# A nanobody against HflD, replacement by replacement

Our target is the high frequency lysogenization protein HflD homolog from Alkalilimnicola ehrlichii. The site combines helices, where leucines lie among charged side chains, with a neighbouring loop.

Here is the target sequence: MRDRFEEQALALGAAMQALGLVRELATAGRLDDAQAEPLMSSLVKPYEGDLDRLYGGPTALAPGLRRLVTQLTNPQSMESTRYLAGVMHLEKKLSKNRAMLGQLGEGLEAARRQADYFHPLHENVLRNLGALYGETISQLGPRIMVRGDPGHLQDERIAAGIRTMLLAAIRAASLWRECGGGKLTLILRRQRLVQAAHALLERVD

And here is our starting binder, a 115-residue nanobody: QLQLVESGGGLVQAGGSMRLSCAASRNYSFLSVGWHRQAPGKQRELVAKITIWFIIYADSVKGRFTISRDNTKNTVYLQMNSLKVEDTAVYYCAAEGSKKKEDYWGQGTQVTVSS

The predicted pose of the binder on its target:
Amino acid sequence: MRDRFEEQALALGAAMQALGLVRELATAGRLDDAQAEPLMSSLVKPYEGDLDRLYGGPTALAPGLRRLVTQLTNPQSMESTRYLAGVMHLEKKLSKNRAMLGQLGEGLEAARRQADYFHPLHENVLRNLGALYGETISQLGPRIMVRGDPGHLQDERIAAGIRTMLLAAIRAASLWRECGGGKLTLILRRQRLVQAAHALLERVD
Amino acid sequence: QLQLVESGGGLVQAGGSMRLSCAASRNYSFLSVGWHRQAPGKQRELVAKITIWFIIYADSVKGRFTISRDNTKNTVYLQMNSLKVEDTAVYYCAAEGSKKKEDYWGQGTQVTVSS
């Protein structure tokens, strides 16, 4: 049976994986399909109490779990901290906005039908999820300011991918809260989260 | 007016299975939709519901009951397996609307589990 902190580490790992892909899109103009696929699939599935079914287990989130350990033990930049803080803040605001939650739910249902017809990583699914983020969560303010190569950031395909990965990060933050996570957890239970992330990574290979 | 209509209730032997349906009278966007039940002399309790991000089950039904949704039919289902006498209750479909702060309730369907 999975430890409560292992569930939180998986959810935060998924958020960190999404934020890593935001950085990759912004700086290199590329999206790693293997890392993106579990995050995309999670956006069109409800959480039924089994994070492994939602994301595909620790192996699928290993890059995110490694980023989480770095974030909690030896962060390499303020950017990663700023993105995570922004995600947590926007997730909390979203959770209190009934009209926007309804609009988001309608858009996610439409994206689910597209993913079923095509596949989760199809360009149309990415574009529509990115537009959904822009029409909803981006309006809550303050926006998460993504920095990178101006050429990539002005490319509409890359911008849509960034917004979609931010939406996946918001989804993951919502799950983290559902698993008992919160701001105080990052302050008071940091070591437990690091230990849980390492335990999950030992099961990867 | 938007209405929720339950069907599928009735009498079943303990250990048996039953499927409840809840149809919306028209296409409508909900923040949540699901099932509550009320046994005689008891308070109404949540059984299962689907929200934007989560499916939530009462502890007493986890592993035995499954909620699902068919959006093409505007219908929510409750599959009830391994039924117990304690599951005897009136089951209500309930939904939380997204556009206004309104809750919708069906009139209920009786489920009776005999020993």

Numbering runs sequentially along each chain, not by an antibody scheme. Of the nanobody's binding loops, CDR1 and CDR3 start out near target R98, while CDR2 meets the helices and the loop around target Y47. Every structure and outcome you will meet is computed, not measured.

## Design 1

We begin with F to G at position 30, in CDR1, where the phenylalanine has no lasting target contact. Relative to the starting design, this makes a poorer predicted binder. No reliable pose emerges; perhaps the ring supports the loop's shape, which flexible glycine cannot do.

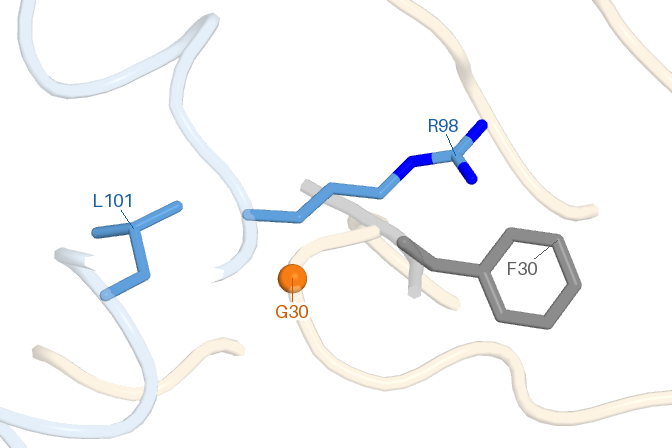
F to G at position 30 near target R98 and L101, with the old binder overlaid on the new pose, the old side chain gray, the new residue orange and the target blue. Here and below, any dashes link polar atoms that lie close in one sampled model; some don't hold up in repeat predictions, and the text doesn't count them.

## Design 2

Next is L to Y at position 31, whose leucine rests against target R98 and L101. This produces looser predicted binding than the running best. The binder's placement is uncertain, but tyrosine may be too bulky here.

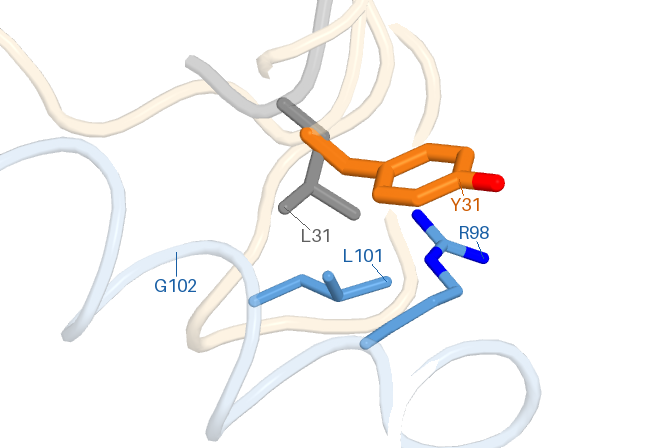
L to Y at position 31, with target R98, L101 and G102.

## Design 3

Now take I to V at position 55, in CDR2. The isoleucine touches target P46 and E48, and its backbone hydrogen-bonds to that of target Y47. Predicted binding is about steady, so we keep the starting design. Valine preserves those contacts, suggesting that the extra methyl group matters little.

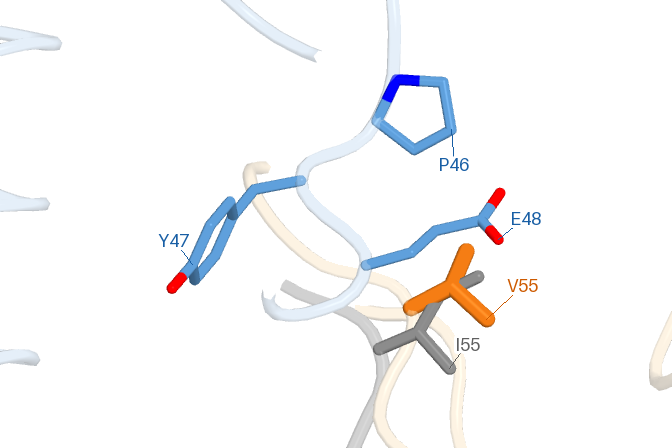
I to V at position 55, with target P46, Y47 and E48.

## Design 4

Here we pair S to K at position 29 with I to F at position 55. The serine hydrogen-bonds to target E106, and the isoleucine lies against target P46 and E48. When both are introduced, predicted binding improves, and this becomes the running best.

The lysine only grazes target E106, the phenylalanine keeps the loop contacts, and binder Y57 now meets target E48. A better fit along the loop is plausible, but we cannot credit either replacement alone.

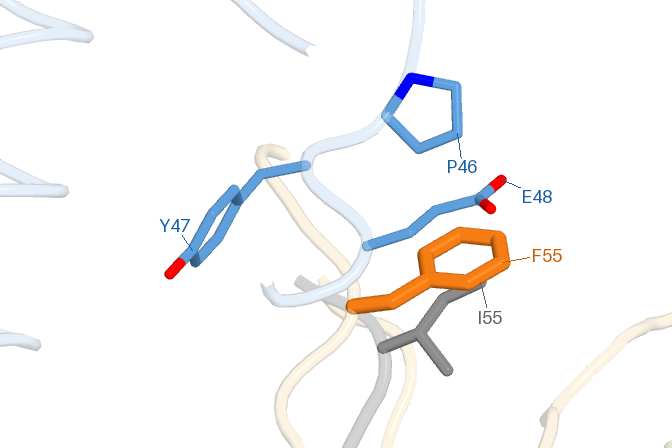
I to F at position 55, with target P46, Y47 and E48.

## Design 5

We combine F to G at position 30 with L to Y at position 31. Of the old residues, only the leucine consistently touches the target, at R98 and L101. Relative to the running best, the pair makes a poorer predicted binder.

The glycine brushes the target, and the tyrosine reaches target R98 without L101. Binder E96 and G97 lose their salt bridge and hydrogen bond to target R98, which may explain the decline.

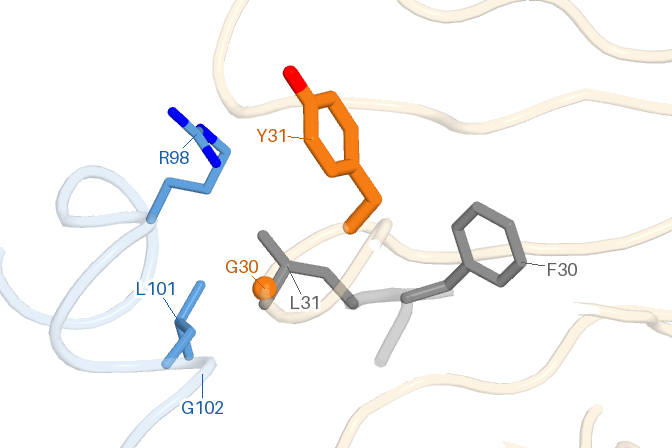
F to G at position 30 and L to Y at position 31, with target R98, L101 and G102.

## Design 6

What about F to G at position 30 alone, on this running best? The ring has no stable target contact, yet removing it produces far looser predicted binding. No dependable pose results, which would fit a structural role within the nanobody.

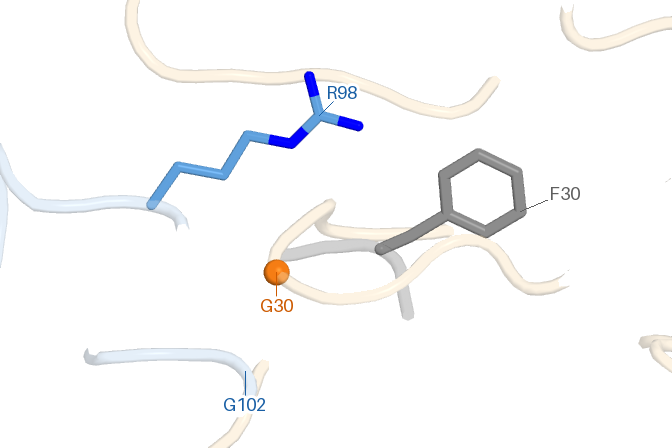
F to G at position 30, old binder overlaid on the new pose, with target R98 and G102.

## Design 7

The other half is L to Y at position 31, replacing the leucine against target R98 and L101. Predicted binding is far lower, and the complex cannot be placed with confidence. Each replacement is thus unfavorable by itself.

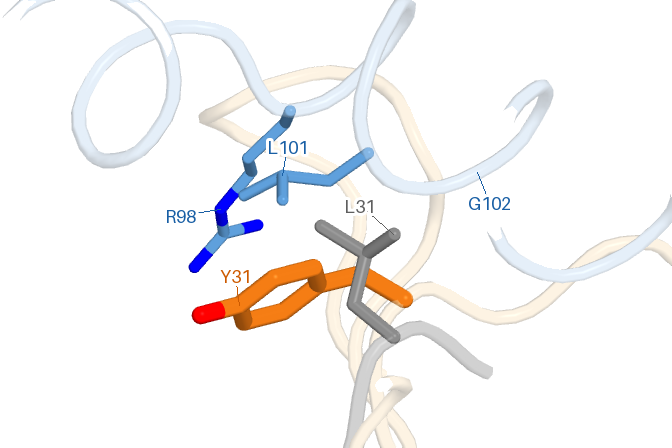
L to Y at position 31, with target R98, L101 and G102.

## Design 8

Now consider F to Q at position 55. The phenylalanine contacts target P46 and E48 and shares a backbone hydrogen bond with target Y47. When glutamine is introduced, predicted binding improves, and we carry it forward.

Glutamine lies against target Y47 instead, and binder K100 gains a backbone hydrogen bond to target R98. A flexible, polar side chain may suit this loop's edge.

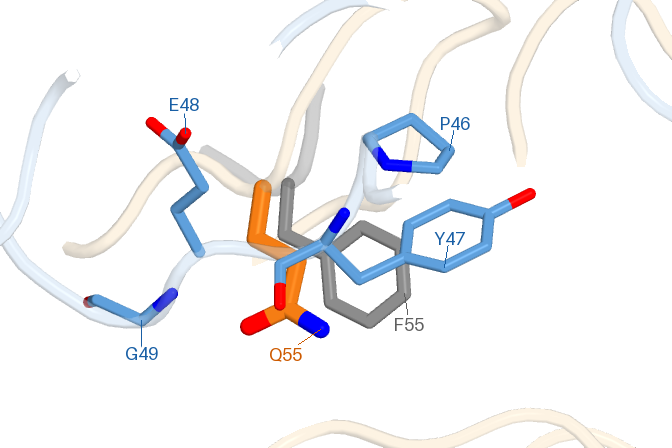
F to Q at position 55, with target P46 through G49.

## Design 9

We make F to I at position 54 and Q to I at position 55. The phenylalanine sits against target S174, L175 and E178, and the glutamine against target Y47. Relative to the running best, this makes a far poorer predicted binder. Without a trustworthy pose, we can only suspect lost packing, and cannot divide the blame.

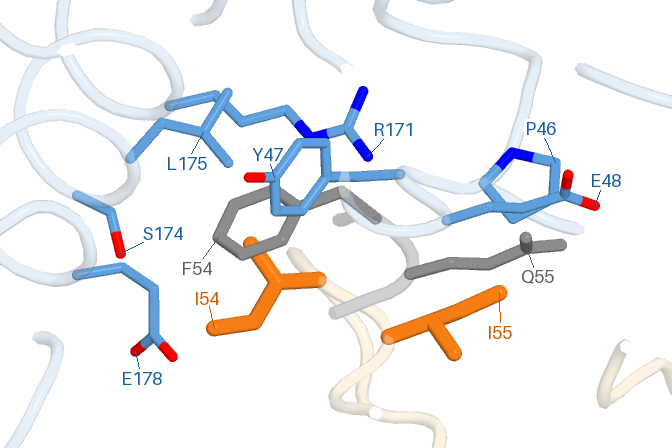
F to I at position 54 and Q to I at position 55, with target residues including Y47, S174, L175 and E178.

## Design 10

With binder Q55 in place, we try L to Y at position 31, where leucine still meets target R98 and L101. This produces far looser predicted binding and no convincing pose. The spot seems to prefer a compact aliphatic side chain.

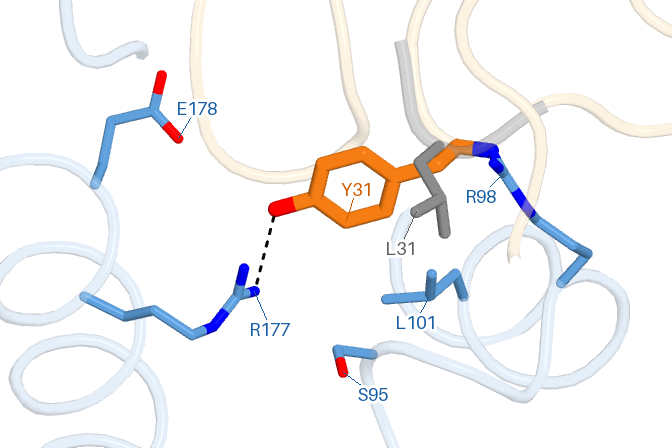
L to Y at position 31, old binder overlaid on the new pose, with target residues including R98, L101 and E178.

## Design 11

On the same background comes F to G at position 30, whose ring has no persistent target partner. Predicted binding is lower. The pose shifts, with glycine skimming target R98, L101 and G102. Binder L31 leaves target L101, binder E96 loses target R98, and binder R26 approaches that arginine, probably adding repulsion.

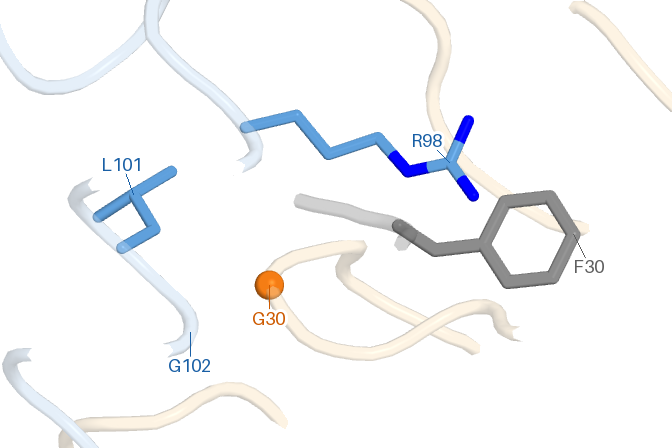
F to G at position 30, old binder overlaid on the new pose, with target R98, L101 and G102.

## Design 12

Now we isolate Q to I at position 55, replacing the glutamine beside target Y47. When isoleucine returns, predicted binding declines sharply, leaving no reliable pose. Its branching near the backbone may fit poorly here. Yet the starting design, with S29, accommodates isoleucine, so the contacts do not explain a drop this large.

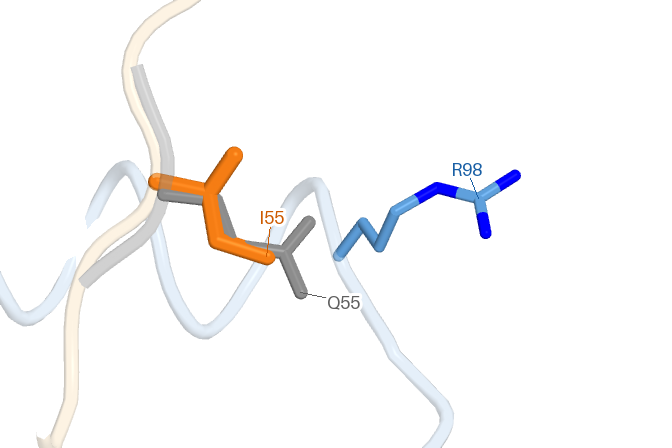
Q to I at position 55, old binder overlaid on the new pose, with target R98.

## Design 13

In CDR3 we make K to S at position 99, where the lysine just brushes target R98. This makes a better predicted binder, and it becomes the running best.

Serine has no lasting target contact, and binder K100 loses its backbone hydrogen bond to target R98, so new contacts do not explain the gain. Removing a positive charge near the arginine may ease repulsion.

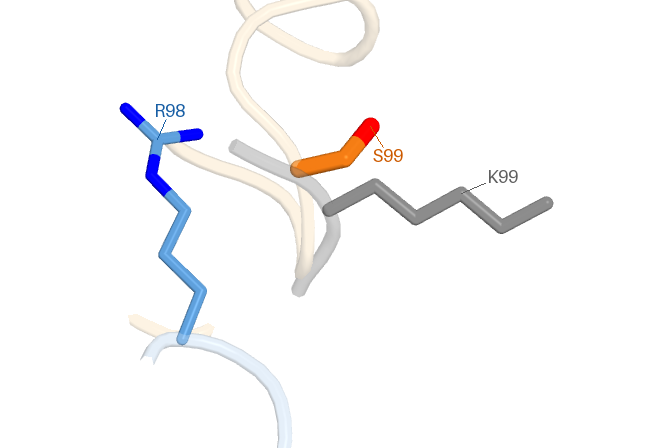
K to S at position 99, with target R98.

## Design 14

Next come Y to H at position 57 and E to Q at position 96. The tyrosine touches target G49, and the glutamate forms a salt bridge with target R98. Compared with the running best, the pair produces looser predicted binding.

Histidine only grazes target L51, while neutral glutamine stays against target R98 without the salt bridge. Either loss could be responsible.

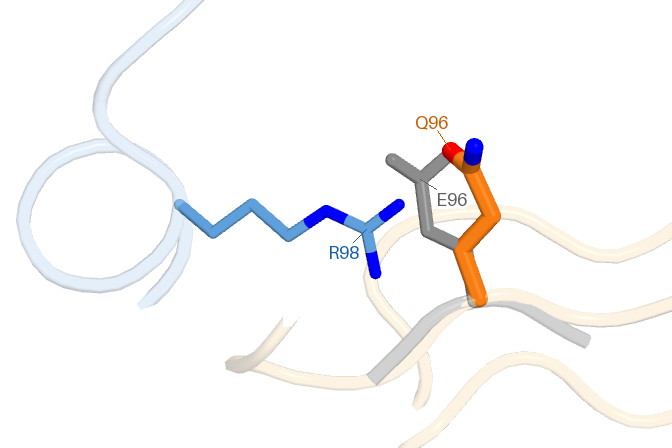
E to Q at position 96, with target R98.

## Design 15

With binder S99 in place, we make F to G at position 30, where the ring still lacks a regular target contact. Predicted binding is far lower. Glycine makes only glancing contact, binder L31 loses target L101, and binder R26 nears target R98, again suggesting that the ring organizes CDR1.

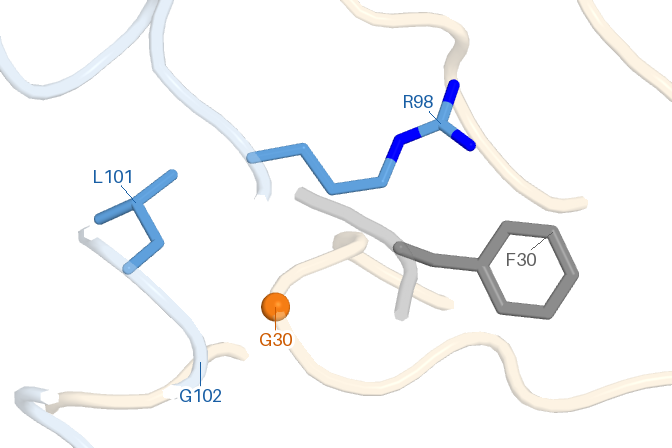
F to G at position 30, old binder overlaid on the new pose, with target R98, L101 and G102.

## Design 16

We pair S to W at position 99 with D to Y at position 103. The serine has no stable target partner, while the aspartate forms a salt bridge with target R98. When both are introduced, predicted binding declines.

Neither ring settles on the target. The aspartate's salt bridge disappears, as does the one between binder K49 and target E178. Lost charge pairing is a likely cause, though neither replacement is tested alone.

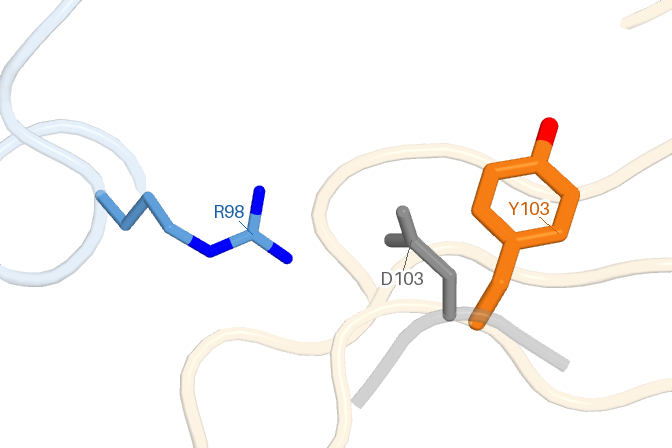
D to Y at position 103, with target R98.

## Design 17

Consider W to I at position 53, in CDR2. The tryptophan nestles among target L43, L104, L108, L167, I170, R171 and S174, with a backbone hydrogen bond to R171. Relative to the running best, this makes a far poorer predicted binder. No credible pose remains; isoleucine, though hydrophobic, is probably too small to fill the pocket.

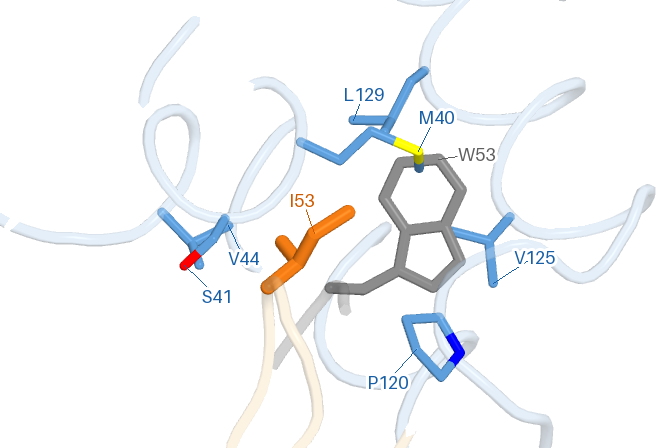
W to I at position 53, old binder overlaid on the new pose, with target residues including M40, V44, V125 and L129.

## What this target wants

The overall best is design 13, carrying S to K at position 29, I to Q at position 55 and K to S at position 99. Its predicted binding is far better than the start's, and its modelled interface is moderately confident.

Here is its sequence: QLQLVESGGGLVQAGGSMRLSCAASRNYKFLSVGWHRQAPGKQRELVAKITIWFQIYADSVKGRFTISRDNTKNTVYLQMNSLKVEDTAVYYCAAEGSSKKEDYWGQGTQVTVSS

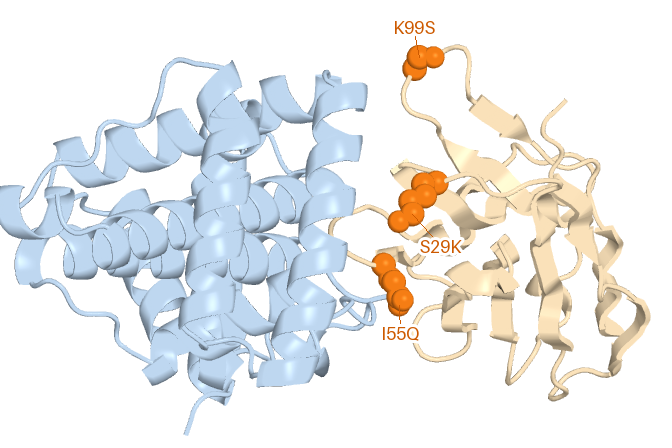
The final complex, with the target pale blue, the binder pale orange and side chains that differ from the start as orange spheres.

The predictions favor a hydrophobic anchor in CDR2: a large aromatic, binder W53, in the leucine-rich pocket, flanked by I52 and F54, whose separate contributions remain untested. At binder position 55, glutamine fares best of the residues tried. In CDR1, they favor a compact leucine at 31 and phenylalanine at 30, probably as a support for the loop.

They also appear to favor complementary charges. Binder E96 and D103 pair with target R98, with a small, neutral serine nearby at binder position 99. Farther out, binder K49, D59 and K62 pair with target E178, R4 and E7, respectively, though no replacement tests them.

To stay with what the predictions favor, avoid glycine at binder position 30, tyrosine at 31, and isoleucine at 53 or in place of Q55, and be wary of giving up the acidic side chains around target R98.